Mutating a nanobody against an enoyl-CoA hydratase

The target is a bacterial (R)-specific enoyl-CoA hydratase: MNKNLSRFDALRIDDSASVTRSFDRQALRDWCQLAHIAAEWPEVPEPLIAGLFSYLLGEELPGHGTNYLKQHMQFHAPAQVDEPLTATVTVTRLRDDKALVNLETRCTGAGGRLICEGDALVLFQC

The starting nanobody, numbered sequentially along its chain: QVQLQESGGGLVQAGGSLRLSCAASGSTRSIINMGWYRQAPGKQREFVAISHGGDAEYAGSVKGRFTISRDNAKNTVYLQMNSLEPEDTAVYYCNVLTPKDAYWGQGTQVTVSA

Structure prediction before any mutation:
């Protein structure tokens, strides 16, 4: 029997990937213009934070070939302009027969203060 | 559990340099990033620098003067502080982030005299 190792087979429970980014005033202005919002305050829009998880899932873990199926996020605190935000995704369940990956998602701000937490279900057929 | 040991603080004249160190021990294999924060008398604790992977982020007030670096084999983060000013006087705290928790050191005093 010939077994081919896939990128899915390399995944392990508790594998994680993370990124640290800050959003400056220009990034917030750009987002407001795109979304047609006139608001001017220092809080980072939730979609920009969600974008960090999308980056991680699509580029890092599981990476290219990942399709988002479900996402749940709960926001606990606002993120501030110029605050260092760390987004982390962690594999919590693998179903190789269906190519499904469950991940926990979490974003923390300065000093580790909790910004949001949640989970994702993705399809990874690679 | 992660334990942090800071060192390198002290008294220095304006224009001088110091290098802070923070060594992490215990359950260190899941460390995401390591960084530095500071708290001056009468002020809130503020971000200074953070090292994540091969990248670094700095507060605007220290950019160009401070450099963070990390030795992953020793689980140690360094803060090279150059061109120090009296306004840099503060207790400097090491911070370590893991997927489940954040850890703080007890702080090291940096005093910059005119």

Every structure and every verdict on binding here comes from computation, not measurement.

Step 1. The binder's leucine 97, in the CDR3 loop, rests against target Thr86. Does mutating leucine 97 to valine help or hurt binding?

Prediction: It hurts, so the starting design remains the current lead. Val97 touches target Gly112 instead, and the shorter side chain may leave a gap over the threonine.

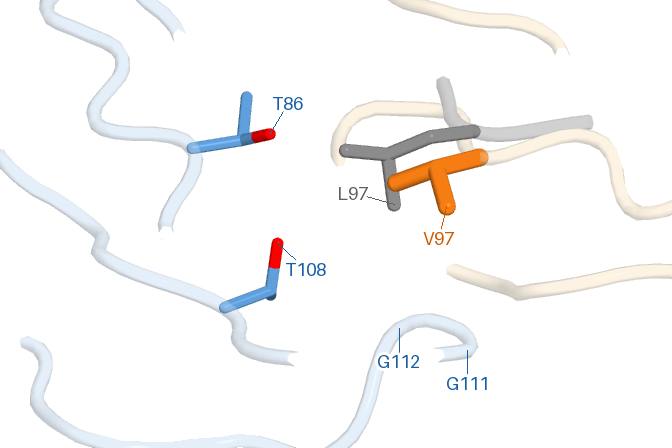
Leucine 97 to valine, with the old side chain gray, the new one orange, and target Thr86, Thr108, Gly111 and Gly112 blue. Each close-up shows one of several predicted models, with close polar atoms joined by dashes; the text follows the consensus of the predictions, so the two can differ.

Step 2. Proline 99, also in CDR3, only grazes target Thr90 and Arg106. Is proline 99 to methionine one to keep or cut?

Prediction: Keep; modelled binding improves, making this the current lead. Met99 lies against target Thr88, probably thanks to its longer reach. The binder's Ile32 loses its packing there, while His52 and Glu57 gain hydrogen bonds to target Thr20 and Ser22, respectively.

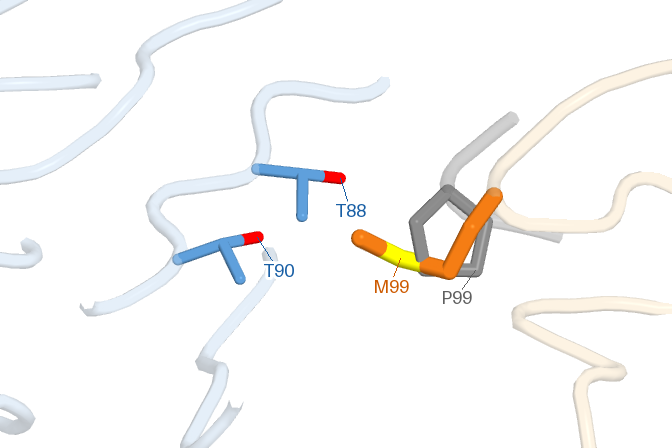
Proline 99 to methionine, beside target Thr88 and Thr90.

Step 3. In CDR3, Asn95 touches target Gly111 and Leu97 touches target Thr86. What affinity change is expected from asparagine 95 to serine with leucine 97 to phenylalanine?

Prediction: A large decrease, and the pair is dropped. No reliable bound structure emerges. The ring may be too bulky or the serine too short, but their effects cannot be separated.

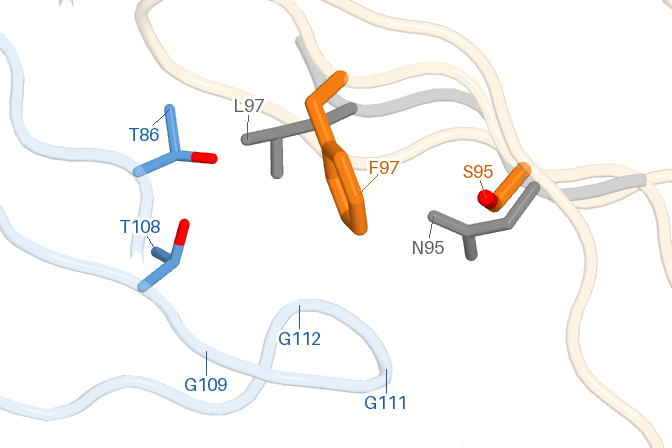
Asparagine 95 to serine and leucine 97 to phenylalanine, near target Thr86, Gly111 and Gly112.

Step 4. Glu57, in CDR2, hydrogen bonds to target Ser22, and Leu97 still covers target Thr86. Is glutamate 57 to tryptophan with leucine 97 to glycine bad news?

Prediction: Yes, computed binding suffers badly, and neither stays. The binder's placement becomes uncertain. Giving up a polar contact while stripping away a packing side chain plausibly removes too much support.

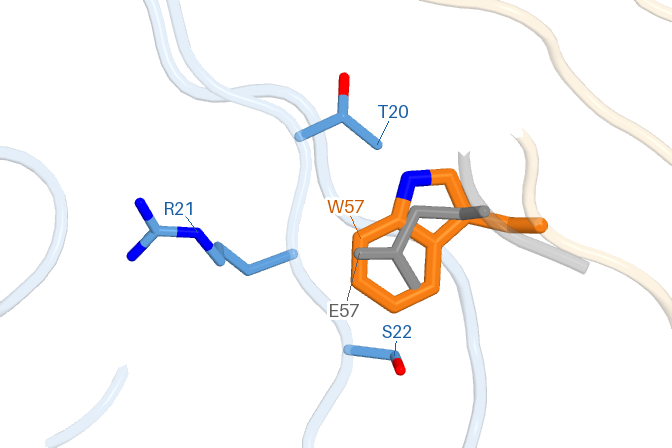
Glutamate 57 to tryptophan, near target Thr20, Arg21 and Ser22.

Step 5. In CDR2, Ile50 touches target Thr20, while His52 lies along target Ser18, Val19 and Thr20, hydrogen bonding to the serine and threonine. Lys100 in CDR3 has no regular partner. Do isoleucine 50 to valine, histidine 52 to asparagine and lysine 100 to tyrosine together lose affinity?

Prediction: Yes, expected affinity falls, and the current lead stands. Asn52 bonds to target Ser18, and Tyr100 reaches target Glu104 and Arg106, as does Met99. But Val50 hardly reaches the surface, Asn33 loses a hydrogen bond to target Thr20, and Asn95 leaves target Gly111. Those losses may outweigh the gains.

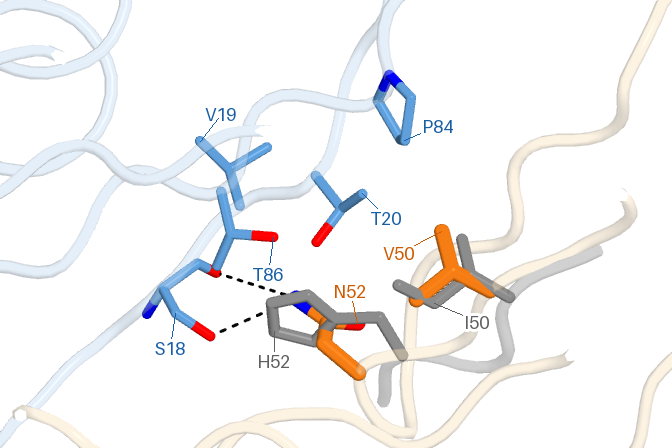
Isoleucine 50 to valine and histidine 52 to asparagine, near target Ser18, Thr20 and Pro84.

Step 6. Asn33, in CDR1, hydrogen bonds to target Thr20 and Thr86. His52 bonds to target Ser18 and Thr20, and Leu97 leans on target Thr86. Do asparagine 33 to valine, histidine 52 to asparagine and leucine 97 to valine help or hurt?

Prediction: They help, and all three enter the current lead. Val33 covers target Thr86, Val97 meets target Gly112, and Asn52 bonds to target Ser18 while touching Thr20. The binder's Ile50 picks up target Pro84, and its Asp55 bonds to the backbone of target Thr20. Val97 was unfavorable alone, so perhaps Val33 now fills the space the leucine vacates.

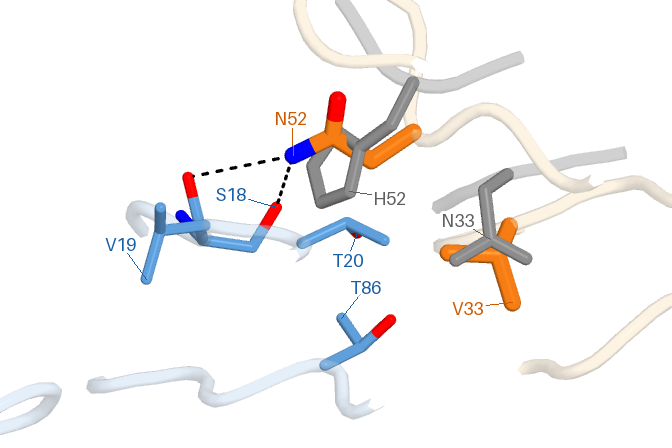
Asparagine 33 to valine and histidine 52 to asparagine, near target Ser18, Thr20 and Thr86.

Step 7. Ile50 now sits against target Pro84, while Lys100 still lacks a lasting contact. Keep or cut isoleucine 50 to valine with lysine 100 to tyrosine?

Prediction: Keep; modelled binding improves, and this becomes the current lead. Val50 retains the proline contact. Tyr100 hydrogen bonds to target Glu104, and both it and Met99 pack against target Glu104 and Arg106. Tyrosine suits such a charged patch, offering a flat ring and a hydroxyl. Both mutations were in the unfavorable step 5 variant, which differs from this one only at binder positions 33 and 97, so context matters.

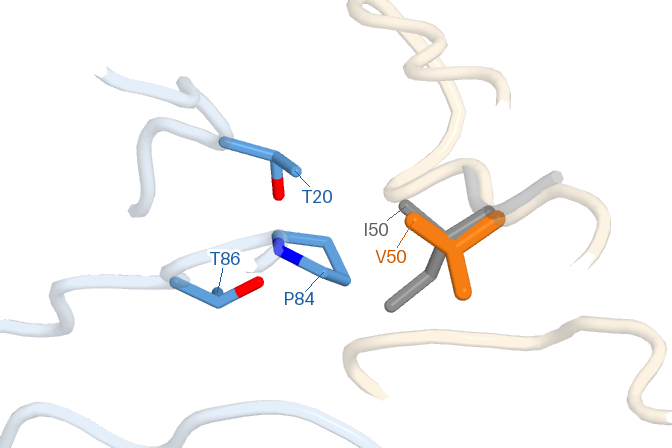
Isoleucine 50 to valine, beside target Thr20, Pro84 and Thr86.

Step 8. Asn52 hydrogen bonds to target Ser18 and touches Thr20. How should asparagine 52 to tyrosine change affinity?

Prediction: A large decrease, so asparagine stays. There is no dependable structure to inspect, but the long aromatic side chain may not fit against this target strand.

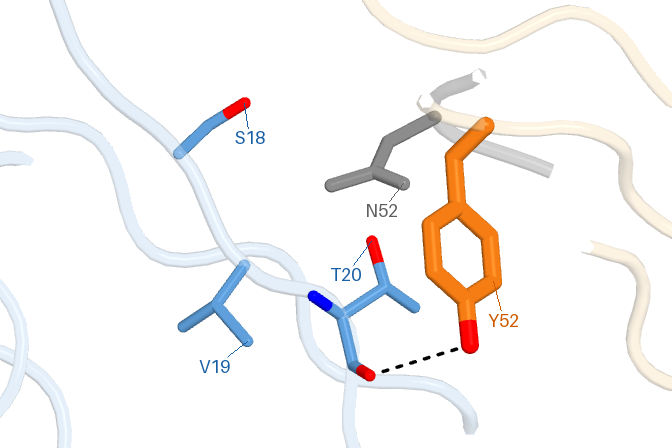
Asparagine 52 to tyrosine, beside target Ser18, Val19 and Thr20.

Step 9. Asn52 holds target Ser18, and Tyr100 engages target Glu104 and Arg106. Does asparagine 52 to arginine with tyrosine 100 to aspartate spell trouble?

Prediction: Yes, computed binding drops sharply, and both are discarded. No trustworthy complex forms in the model. Arginine may crowd the strand, and aspartate could be repelled by target Glu104.

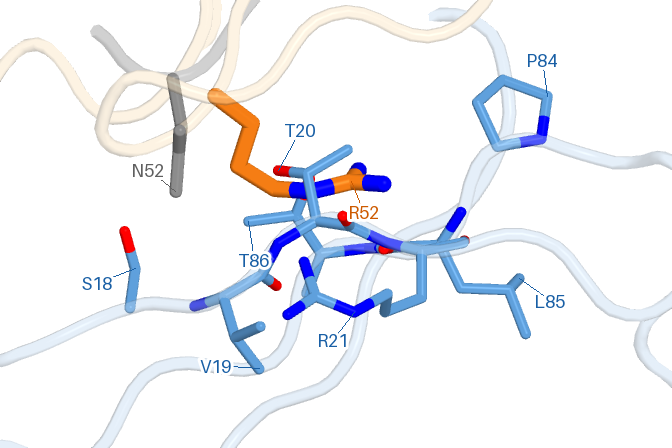
Asparagine 52 to arginine, laid onto the earlier design's pose near target Ser18, Thr20 and Thr86.

Step 10. Asn52 bonds to target Ser18, Glu57 stretches along target Thr20, Arg21 and Ser22, and Ala102 in CDR3 just brushes target Gly111. Is affinity lost with asparagine 52 to threonine, glutamate 57 to glutamine and alanine 102 to valine?

Prediction: Yes, and the current lead is unchanged. Thr52 bonds to target Thr20, Gln57 bonds to target Thr20 and Ser22, and Val102 reaches target Gly112. However, the bond to target Ser18 disappears and Asp55 stops packing against target Thr20, which may cost more than the new contacts return.

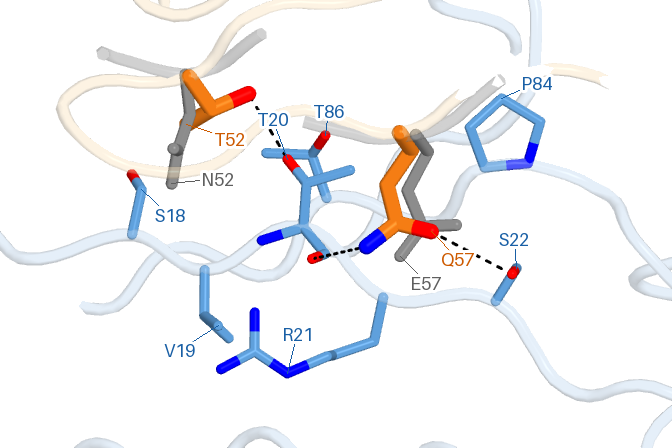
Asparagine 52 to threonine and glutamate 57 to glutamine, along target Ser18 through Ser22.

Step 11. Asp55, in CDR2, bonds to the backbone of target Thr20 and forms a salt bridge with target Arg21. Asn52 and Tyr100 bond to target Ser18 and Glu104, respectively. Do asparagine 52 to isoleucine, aspartate 55 to asparagine and tyrosine 100 to tryptophan help or hurt?

Prediction: They hurt greatly and are left behind. The binding geometry is unresolved. Each removes a charge or polar group that was in use, so any could contribute.

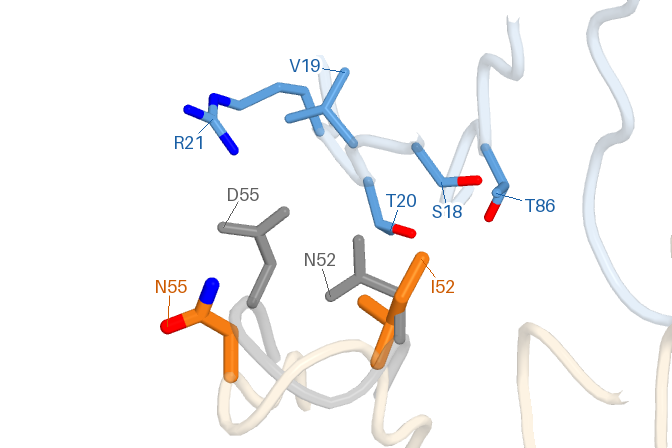
Asparagine 52 to isoleucine and aspartate 55 to asparagine, near target Ser18, Thr20 and Arg21.

Step 12. Val50 rests on target Pro84. What is the call on returning valine 50 to isoleucine: keep, cut or indifferent?

Prediction: Indifferent; modelled binding is about flat, and valine stays. Ile50 only skims target Thr20, Pro84 and Thr86. Since either residue serves, the gain in step 7 probably came from Tyr100.

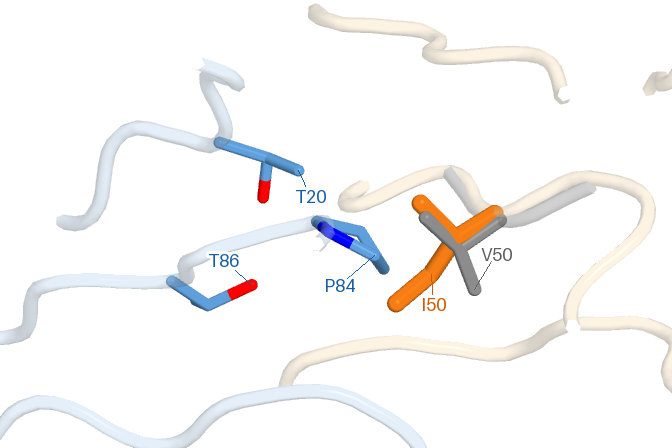
Valine 50 to isoleucine, beside target Thr20, Pro84 and Thr86.

Step 13. Ile32, in CDR1, lightly touches target Ser18, Thr86 and Thr88, while Asn52 and Glu57 bond to target Ser18 and Ser22, respectively. What is expected from isoleucine 32 to valine, asparagine 52 to tyrosine and glutamate 57 to aspartate?

Prediction: A large decrease in affinity, with no convincing bound arrangement, so none is kept. Tyr52 alone had a similar effect, leaving little to learn about the other two.

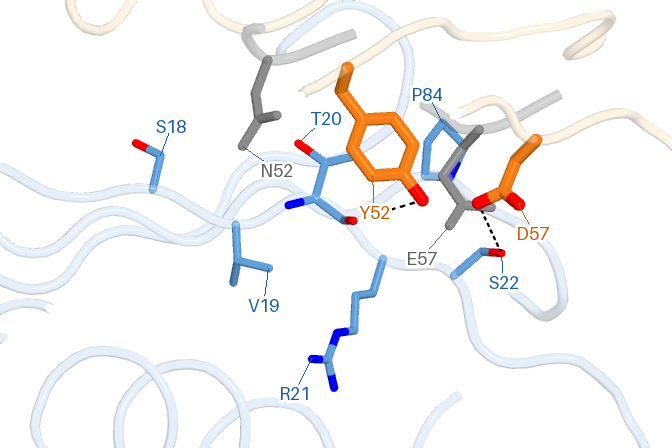
Asparagine 52 to tyrosine and glutamate 57 to aspartate, along target Ser18 through Ser22.

Step 14. Ile32 makes only glancing contact, Met99 spans target Thr88, Glu104 and Arg106, and Tyr100 shares the latter two. Are isoleucine 32 to histidine, methionine 99 to tyrosine and tyrosine 100 to tryptophan bad news?

Prediction: Yes, computed binding suffers, and the current lead holds. His32 touches target Thr86 and bonds to Thr88, and Tyr99 takes over the bond to target Glu104. Trp100 scarcely reaches target Arg106, so lost packing at position 100 is a possible cause.

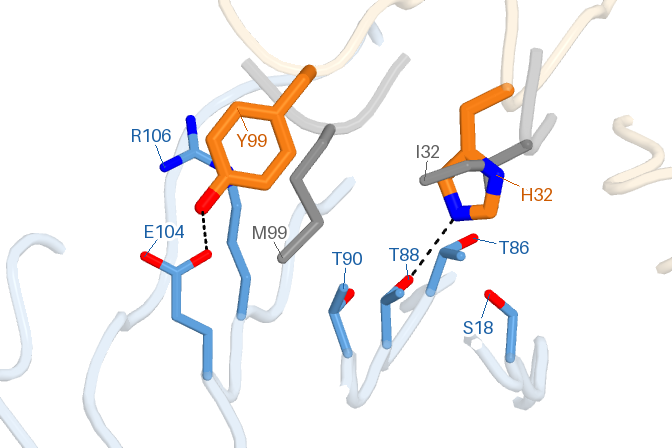
Isoleucine 32 to histidine and methionine 99 to tyrosine, near target Thr86, Thr88, Glu104 and Arg106.

Step 15. Asn95 nestles against target Gly111. Does asparagine 95 to arginine lose affinity?

Prediction: Yes, a great deal, and it is rejected. The model cannot place the binder reliably. Glycine allows a close approach to the backbone, which probably leaves no room for a long, charged side chain.

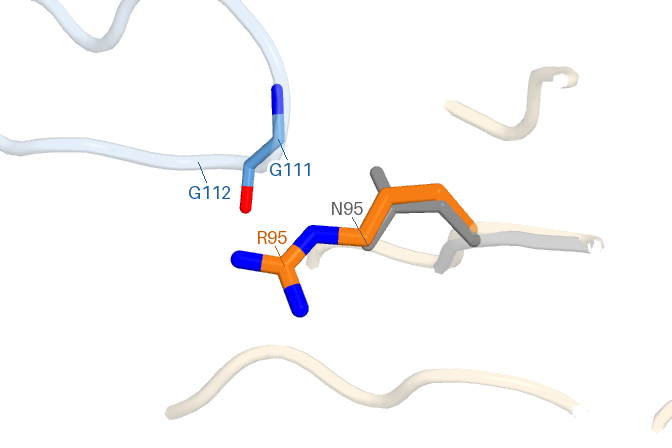
Asparagine 95 to arginine, laid onto the earlier design's pose beside target Gly111 and Gly112.

Step 16. Glu57 lines target Thr20 through Ser22, Val97 touches target Gly112, and Met99 covers target Thr88, Glu104 and Arg106. Do glutamate 57 to aspartate, valine 97 to leucine and methionine 99 to proline help or hurt?

Prediction: They hurt, and none carries forward. Asp57 still bonds to target Ser22, Leu97 meets target Gly112, and the Pro99 backbone bonds to target Arg106. What goes is packing from binder positions 55, 57 and 99, suggesting that hydrogen bonds alone do not replace it.

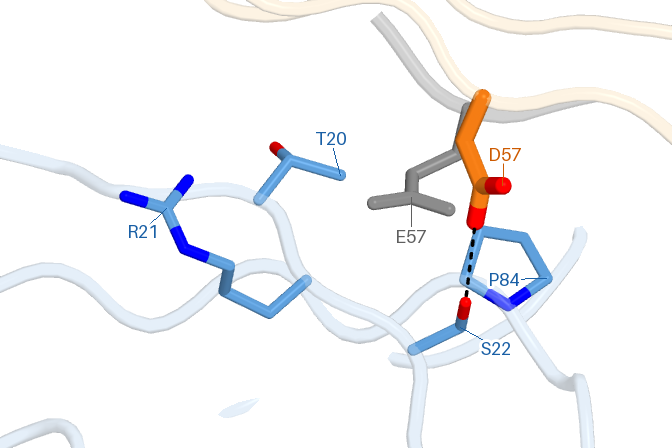
Glutamate 57 to aspartate, near target Thr20, Arg21 and Ser22.

Step 17. Val50 touches target Pro84, Asp55 grips target Thr20 and Arg21, and Tyr100 engages target Glu104 and Arg106. Keep or cut valine 50 to glutamine, aspartate 55 to serine and tyrosine 100 to leucine?

Prediction: Cut; modelled binding is far worse. Gln50 adds hydrogen bonds to target Thr20 and Thr86, but Ser55 cannot form the salt bridge and Leu100 finds no stable partner. The binder's Val33, Asn52 and Met99 also lose packing, so the damage seems widely spread.

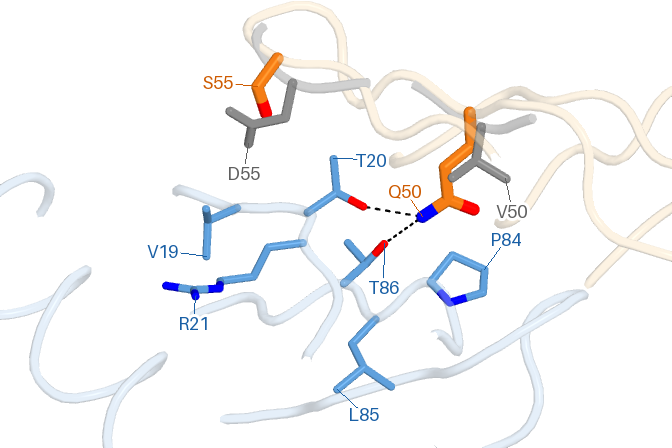
Valine 50 to glutamine and aspartate 55 to serine, near target Thr20, Arg21, Pro84 and Thr86.

Step 18. Ile32 sits just within reach of target Ser18, Thr86 and Thr88. What affinity change is expected from isoleucine 32 to tyrosine?

Prediction: A decrease, so isoleucine stays. Tyr32 lies on target Thr86 and bonds to Thr108, but Met99 comes off target Thr88 and Glu104, and Asn52 trades packing for a hydrogen bond at target Thr20. The ring may gain its contacts at its neighbors' expense.

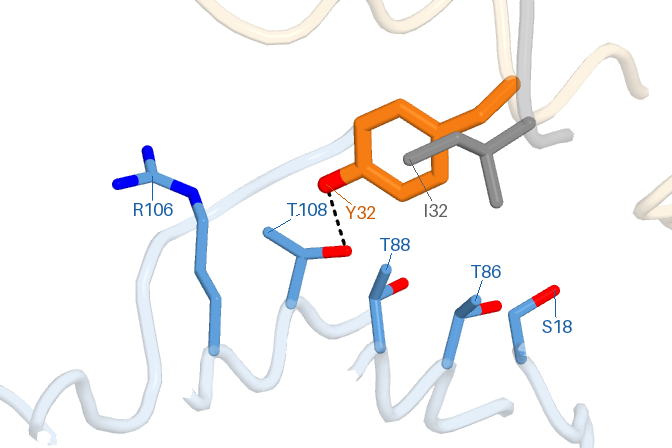
Isoleucine 32 to tyrosine, near target Thr86, Thr88 and Thr108.

The best design is the one from step 7, with a confidently modelled interface and far better predicted binding than the start. It carries asparagine 33 to valine, isoleucine 50 to valine, histidine 52 to asparagine, leucine 97 to valine, proline 99 to methionine and lysine 100 to tyrosine.

Its sequence is: QVQLQESGGGLVQAGGSLRLSCAASGSTRSIIVMGWYRQAPGKQREFVAVSNGGDAEYAGSVKGRFTISRDNAKNTVYLQMNSLEPEDTAVYYCNVVTMYDAYWGQGTQVTVSA

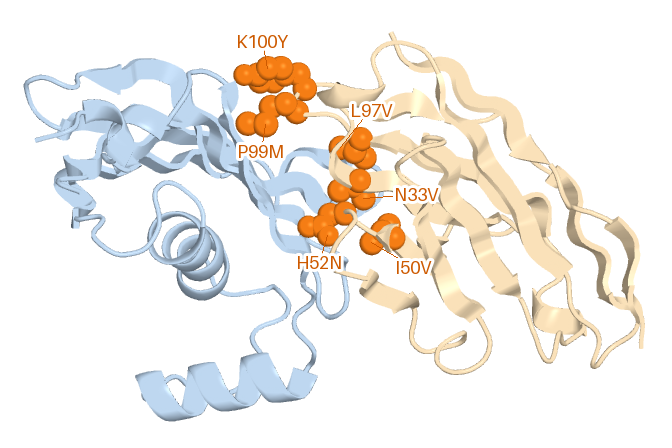
The final complex, with the target pale blue, the binder pale orange and the side chains that differ from the start as orange spheres.

Along target Ser18 through Ser22, the predictions favor a polar CDR2: a compact asparagine at 52, an aspartate at 55 to pair with target Arg21, and a glutamate at 57 long enough to pack as well as hydrogen bond. Over target Pro84, Thr86 and Gly112, they favor modest hydrophobic side chains, with valine or isoleucine at 50 and valines together at 33 and 97. Around target Thr88, Glu104 and Arg106, they favor a flexible methionine at 99 and tyrosine's ring and hydroxyl at 100. The binder's framework completes the interface, with Phe47 on target Pro84, and Tyr37 and Trp104 joining CDR3's Asn95 at target Gly111.

The predictions argue against tyrosine at binder positions 32 and 52 and arginine at 95, each tested alone. Replacing Asp55, Glu57, Met99 or Tyr100 also looks unfavorable, though that evidence comes from combined mutations. Above all, they favor new contacts that leave the existing packing in place.